Side-chain recognition between a nanobody and a DUF4254 protein

The target is a DUF4254 domain-containing protein from Gelidibacter: MESLVNYGHETDDEIVKRHMHRELHTWISHLDAMNVEADQLAKIVTHRIGDKELRNALLDDINENINLLNEFYTYRNLFNNVRECDETECDQFYIQKHDFIFEKYVACVSQNQAIKNSVYKKLLV

The starting binder is a nanobody (VHH): QLQLVESGGGLVQAGGSMRLSCAASRNISDLSVGWHRQAPGKQRELVAKIFSGVTIYADSVKGRFTISRDNTKNTVYLQMNSLKVEDTAVYYCAALDSDEARRYWGQGTQVTVSS

Computed backbone of the complex, before any changes:
């Protein structure tokens, strides 16, 4: 029978971990960009609308996102040490943690969009 | 300085209702105010937020929970209907005032939903 050829490419496990790294990097970069945008919107709200309550909502969102970013950084540090783990139980832990972090990211994006829509409505009147 | 005091928590059967109150020590009409919760072994999560005529809810509570505010009484409410066991948590009132660059938290009130 044909010999098994060992290609110099990643295993399935290495592929999954690489994608998880990429996803986490993307989520962190997106939250950073969202906070920069929210800060600019807070200035617009202050100077063009004069709505302190809406400004406070934007700044509150930024503070919550900073706390979430710290959680993501903690997970990133933990994930970078994954090579020291037992194969099966450690993989399950990181998959579950990754799903948890993803759900928090999705919720954060959704909440940010709701606040921005309020800003846009005020600007369009 | 702002003090927030939650009340109204306790034990309730699944499917039941409960109303939480958060009394503030001063006017909160221009603040971002809301409710968070923390279940055992979990991180604190947003439940509901109210600002500028807008309400935001966590997906897990939409259609069941209603946040409201009475600015004349400096009080924020959380009406919780159709309660589930997974709603069991310590519920915290929170407010942000950008002029003080500070978020304020209440001490929390326990809500326990039994099946």
């Amino acid at each position: 029978m044909e010999s098994l050829v060992n290609y110099g490419h990643e295993t399935d496990d290495e592929i999954v971990k690489r994608h998880m790294h990429r996803e986490l990097h993307t989520w962190i970069s997106h939250l950073d960009a969202m906070n920069v945008e929210a800060d600019q919107l807070a200035k617009i709200v202050t100077h063009r609308i004069g709505d302190k309550e809406l400004r406070n909502a934007l700044l509150d969102d930024i503070n919550e996102n900073i706390n979430l970013l710290n959680e993501f950084y903690t997970y990133r540090n933990l994930f970078n040490n994954v090579r020291e783990c037992d194969e099966t139980e450690c993989d399950q832990f990181y998959i579950q943690k990754h799903d948890f972090i993803f759900e928090k990211y999705v919720a954060c994006v959704s909440q940010n969009q709701a606040i921005k829509n309020s800003v846009y409505k005020k600007l369009l009147v | 300085q702002l003090q927030l005091v939650e009340s109204g928590g306790g034990l309730v059967q699944a499917g039941g209702s409960m109303r939480l109150s958060c009394a503030a020590s001063r006017n909160i009409s221009d603040l971002s105010v809301g409710w968070h919760r923390q279940a055992p072994g979990k991180q604190r999560e947003l439940v509901a937020k109210i600002f500028s005529g807008v309400t935001i809810y966590a997906d897990s509570v939409k259609g069941r929970f209603t946040i409201s505010r009475d600015n004349t009484k400096n009080t924020v409410y959380l009406q919780m209907n159709s309660l589930k066991v997974e709603d069991t948590a310590v519920y915290y009132c929170a407010a942000l005032d950008s002029d003080e660059a500070r978020r304020y938290w209440g001490q929390g009130t326990q809500v326990t939903v039994s099946s």

The site is helical and largely polar. Target K52 and R55 supply positive charge, E53, D60 and E64 supply negative charge, and N56 lies among them, while A57, L59, A114 and I115 offer nonpolar surface. Residues are numbered sequentially along each chain, not by an antibody scheme.

All structures and binding effects here are computed, and none is measured. Each mutant is made from and compared with the template, the best design so far, which at first is the starting nanobody.

The mutant combining K49E, F51H and V54Y in CDR2 is predicted to bind far worse. In the template, binder K49 forms salt bridges with target D60 and E64, and binder F51 rests against target E53, L54, A57 and I115. Binder V54 only grazes target S118. The mutant has no reliable pose. Charge repulsion and poorer nonpolar packing are plausible causes, but they cannot be separated.

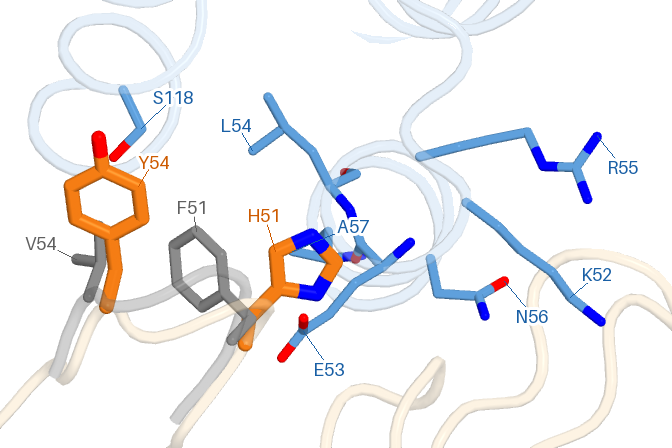
F51H and V54Y are overlaid on the template pose near target E53, L54, A57 and S118, with old side chains gray, new ones orange and target residues blue. Only one of the repeated predictions is pictured each time, with dashes for its possible hydrogen bonds; a bond that most other predictions lack is treated as absent in the text.

With S32R in CDR1 and F51I and S52G in CDR2, predicted affinity decreases sharply. The template's S32 hydrogen-bonds to target D60, and its S52 has a backbone hydrogen bond with target E53. No convincing complex emerges for the mutant. Arginine may crowd a space suited to serine, while the other changes remove an aromatic ring and may loosen the loop.

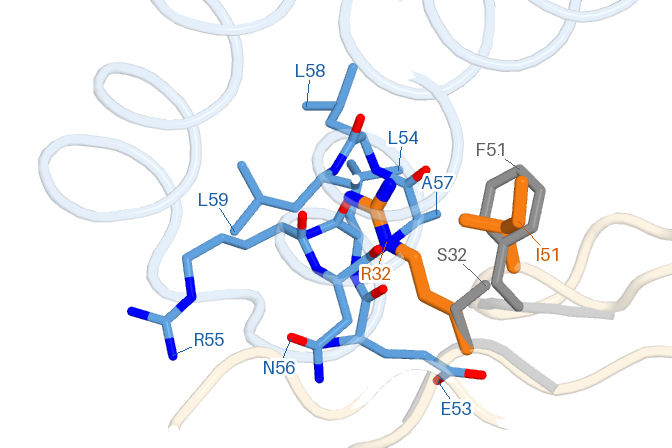
F51I and S32R are placed on the template pose beside target residues E53 through L59.

The single CDR1 change S29I greatly reduces predicted binding. Binder S29 makes only glancing contact with target E53, and the mutant's placement is uncertain, so the contacts do not explain the loss.

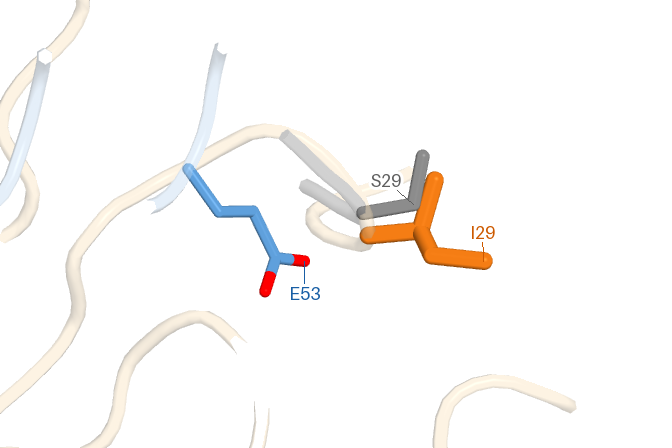
S29I is shown with target E53.

The neighboring change D30S is predicted to bind much worse. Binder D30 lies against target K52, forms a salt bridge with it, and has a backbone hydrogen bond with target N56. Serine offers neither the charge nor as much surface, which may be why no dependable pose is found.

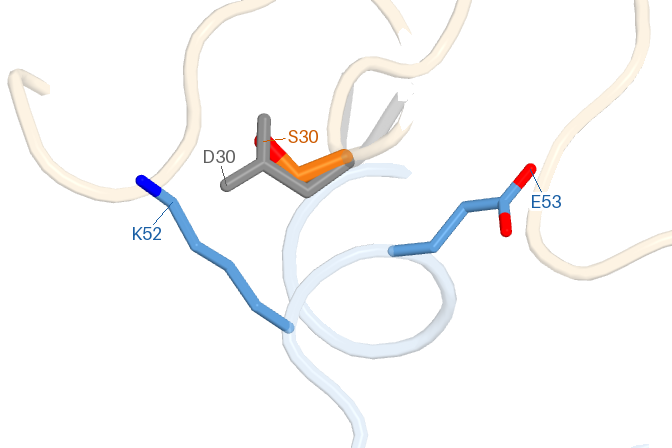
D30S is overlaid on the template pose next to target K52 and E53.

For R103Y in CDR3, predicted affinity decreases. Binder R103 pairs with target D60 and E64 and also hydrogen-bonds to the D60 backbone. The mutant cannot be placed with confidence, but a neutral tyrosine cannot form salt bridges, suggesting that positive charge is useful opposite these acids.

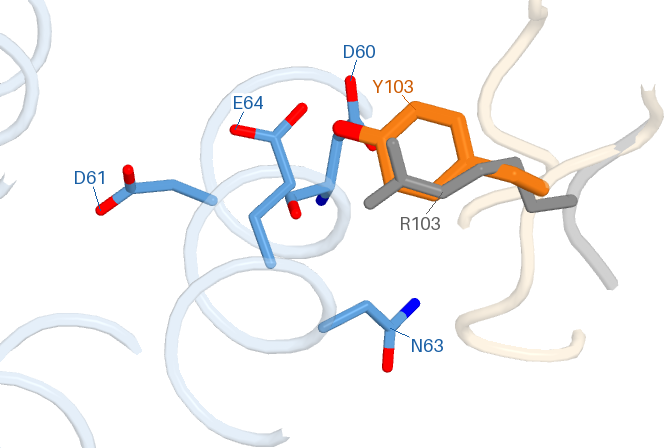
R103Y is set on the template pose near target D60, D61, N63 and E64.

The CDR3 change L96F greatly improves predicted binding. Leucine packs against target N56 and D60, whereas phenylalanine covers target L59, D60 and N63 and has a backbone hydrogen bond with N56. The broad, flat ring probably fits this helical surface better than a branched chain does.

Other contacts shift as well. Binder Q43 gains packing with target F100, binder S98 gains packing with target N56, and binder S52 hydrogen-bonds to target K122. Target N56 loses its contacts with binder D30 and S32, and target I115 loses binder I56. This mutant becomes the template.

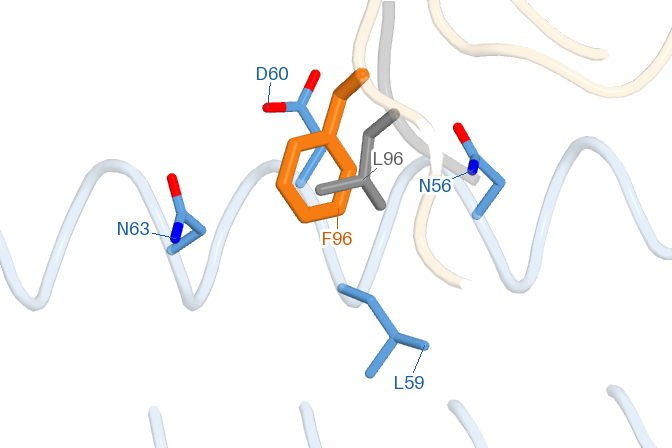
L96F is shown with target N56, L59, D60 and N63.

When D30W, G53D and F96Y are made together, predicted affinity increases. Binder W30 gives up the salt bridge to target K52 and instead lies across K52, E53 and N56, illustrating how polar side chains can also offer surface to a ring. Binder Y96 keeps the contacts of phenylalanine, and binder position 53 in CDR2 has no steady contact before or after. Binder S52 loses hydrogen bonds to target D51 and K122. The tryptophan packing could explain the gain, though this mutant does not isolate it. All three changes pass into the new template.

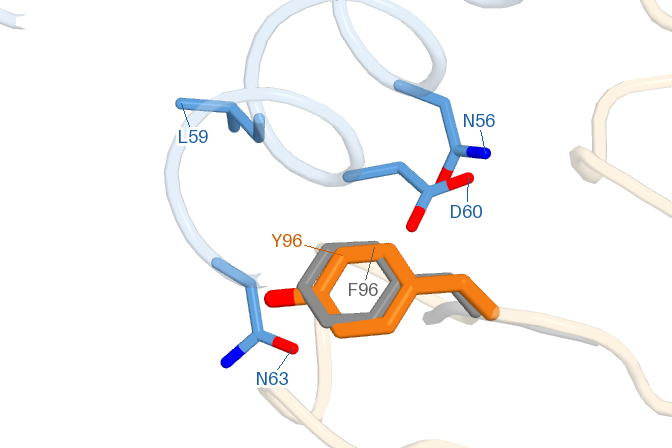
F96Y appears beside target N56, L59, D60 and N63.

Y96Q is predicted to bind far worse. The template's ring spans target L59, D60 and N63, and with glutamine the model finds no reliable arrangement. A flexible polar chain apparently cannot stand in for the aromatic surface, despite its ability to form hydrogen bonds.

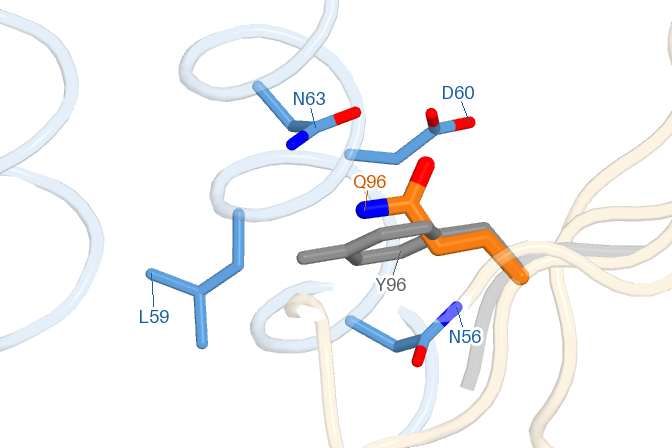
Y96Q is overlaid on the template pose at target N56, L59, D60 and N63.

With L31Y, K49Y and Y96W, predicted binding is essentially unchanged. The nanobody, however, adopts a different pose. Binder W96 packs against target N35, V36 and D39, away from the patch that tyrosine covers. Binder Y49 trades the salt bridge to target D60 for a hydrogen bond to D39 and packing with L59 and I62. Binder residue 31 brushes target K43 in place of N56. The result therefore says little about how these side chains would suit the original pose, and the template is retained.

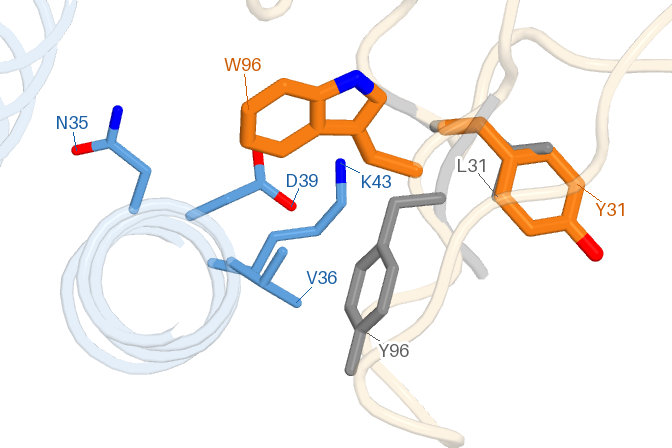
Y96W and L31Y are shown near target N35, V36, D39 and K43, with the old binder laid onto the new pose.

Combining W30K, Y96H and S98H strongly reduces predicted binding. Besides the two packing rings, this mutant replaces binder S98, which hydrogen-bonds to target N56 and fits against N56 and L59. There is no trustworthy pose to inspect. Lysine may be repelled by target K52, and histidine may be too polar at binder position 96 or too bulky at 98.

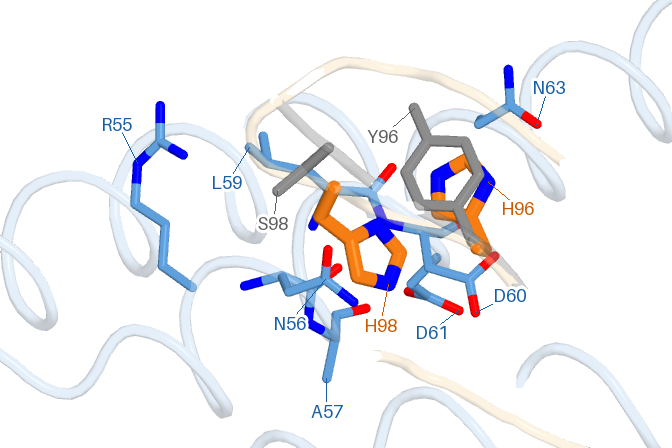
S98H and Y96H are placed on the template pose near target R55, N56, L59, D60 and N63.

Predicted affinity decreases steeply for W30R, D53E and D99Y together. In the template, binder W30 and D99 both engage target K52, one by packing and the other by a salt bridge, while binder D53 has no steady partner. The mutant's pose is unresolved, but adding a cation and removing an anion beside that lysine is likely to be unfavorable.

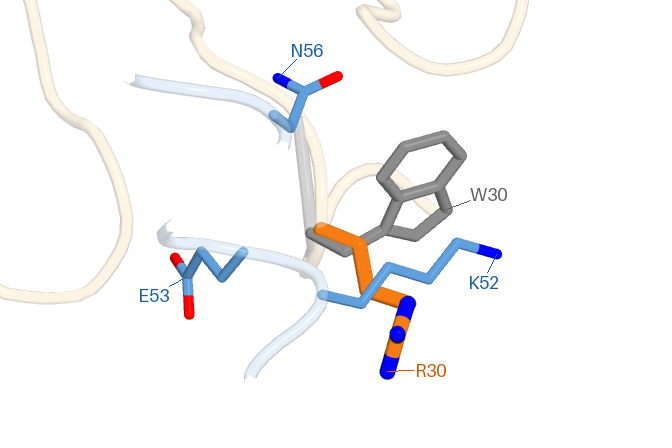
W30R is overlaid on the template pose beside target K52, E53 and N56.

The mutant carrying S32Q, D97T and D99Q is predicted to bind much worse. It replaces the serine that hydrogen-bonds to target D60 and the aspartate that pairs with target K52. Binder D97 has only a marginal contact with target N56 in this template. Crowding and lost negative charge may both contribute, though no credible pose is available to distinguish them.

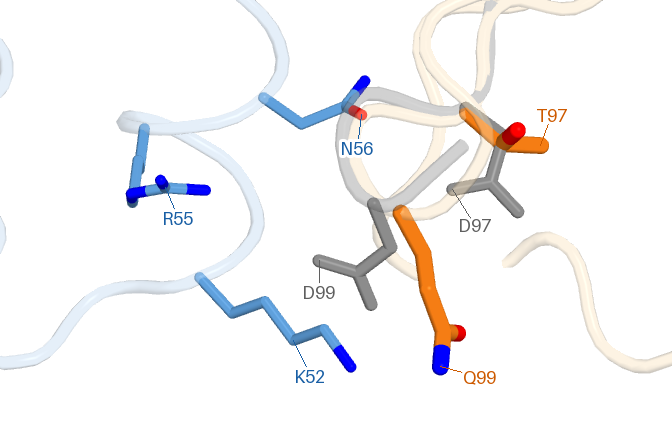
D99Q and D97T are set on the template pose near target K52, R55 and N56.

With W30D, S98A and R103Y, predicted binding is reduced. Binder D30 scarcely reaches target K52, E53 and N56, which tryptophan covers. Binder A98 keeps its packing and backbone hydrogen bond but loses the side-chain bond to target N56. Binder Y103 packs against and hydrogen-bonds to target D60, giving up arginine's salt bridges to D60 and E64 and its bond to N63. New contacts of binder F51 with target E53 and binder S52 with target K122 apparently do not compensate.

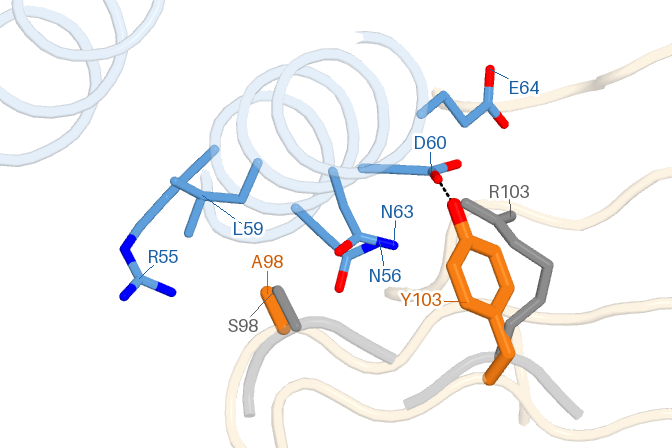
R103Y and S98A are shown with target R55, N56, L59, D60, N63 and E64.

S52N alone causes a large decrease in predicted affinity. Binder S52 sits against target E53 and shares a backbone hydrogen bond with it. Asparagine yields no well-defined complex, perhaps because the larger side chain disturbs this close approach.

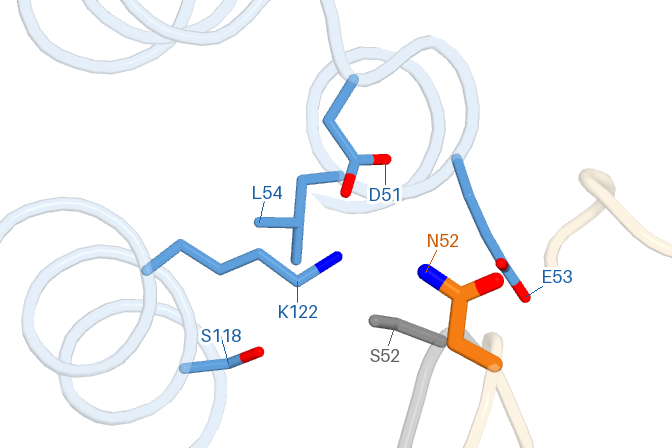
S52N is overlaid on the template pose among target D51, E53, L54, S118 and K122.

Y96F leaves predicted binding about the same, and the template keeps tyrosine. Both rings cover target L59, D60 and N63, with the same backbone hydrogen bond to N56, so the hydroxyl appears dispensable. By inference, the earlier gain from D30W, G53D and F96Y comes from one or both of the first two changes.

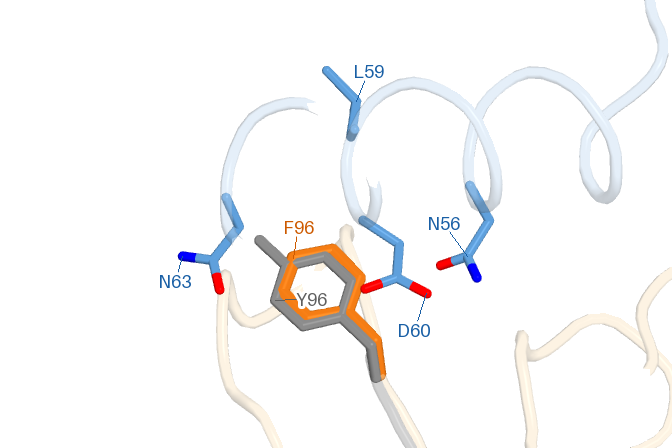
Y96F is shown against target N56, L59, D60 and N63.

The combination W30D, S52G and Y96L is predicted to bind far worse. It removes the rings on either side of target N56 and the serine that meets target E53, and its placement is uncertain. The loss agrees with leucine's poorer showing at binder position 96, although all three changes may contribute.

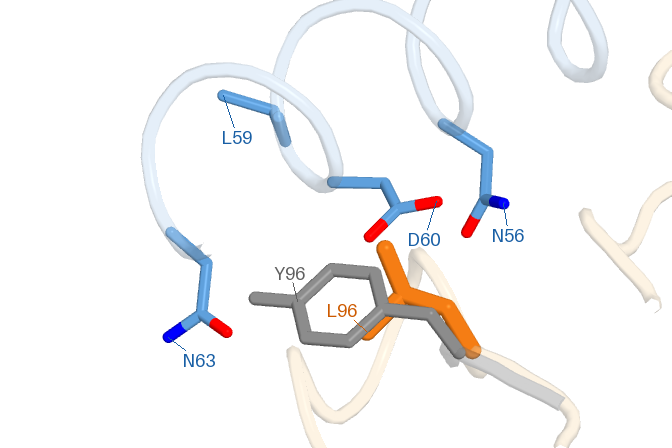
Y96L is placed on the template pose beside target N56, L59, D60 and N63.

The best design overall carries D30W, G53D and L96Y. It is predicted to bind far better than the starting nanobody, with moderate confidence in the modelled interface.

Its sequence is: QLQLVESGGGLVQAGGSMRLSCAASRNISWLSVGWHRQAPGKQRELVAKIFSDVTIYADSVKGRFTISRDNTKNTVYLQMNSLKVEDTAVYYCAAYDSDEARRYWGQGTQVTVSS

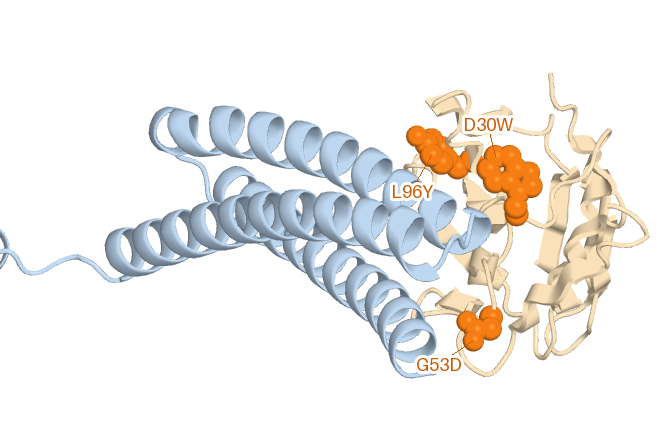
The whole complex shows the target in pale blue, the binder in pale orange, and side chains that differ from the start as orange spheres.

The predictions favor a binder that lays aromatic surface on this polar site while matching its charges. The clearest preference is for phenylalanine or tyrosine at binder position 96, over target L59, D60 and N63. Tryptophan at binder position 30 appears to suit target K52, E53 and N56, although its benefit is not separated from that of G53D.

Around these rings, the favored design pairs binder K49 and R103 with the acidic patch at target D60 and E64, binder R69 with target E53, and binder D99 with target K52. It keeps binder F51 against target A57 and I115, and small serines at binder positions 29, 32, 52 and 98. Among these, single changes support only S29, S52 and R103. The predictions argue against leucine or glutamine at binder position 96, serine at 30, larger side chains at 29 or 52, and removing or reversing the charges that complement the target.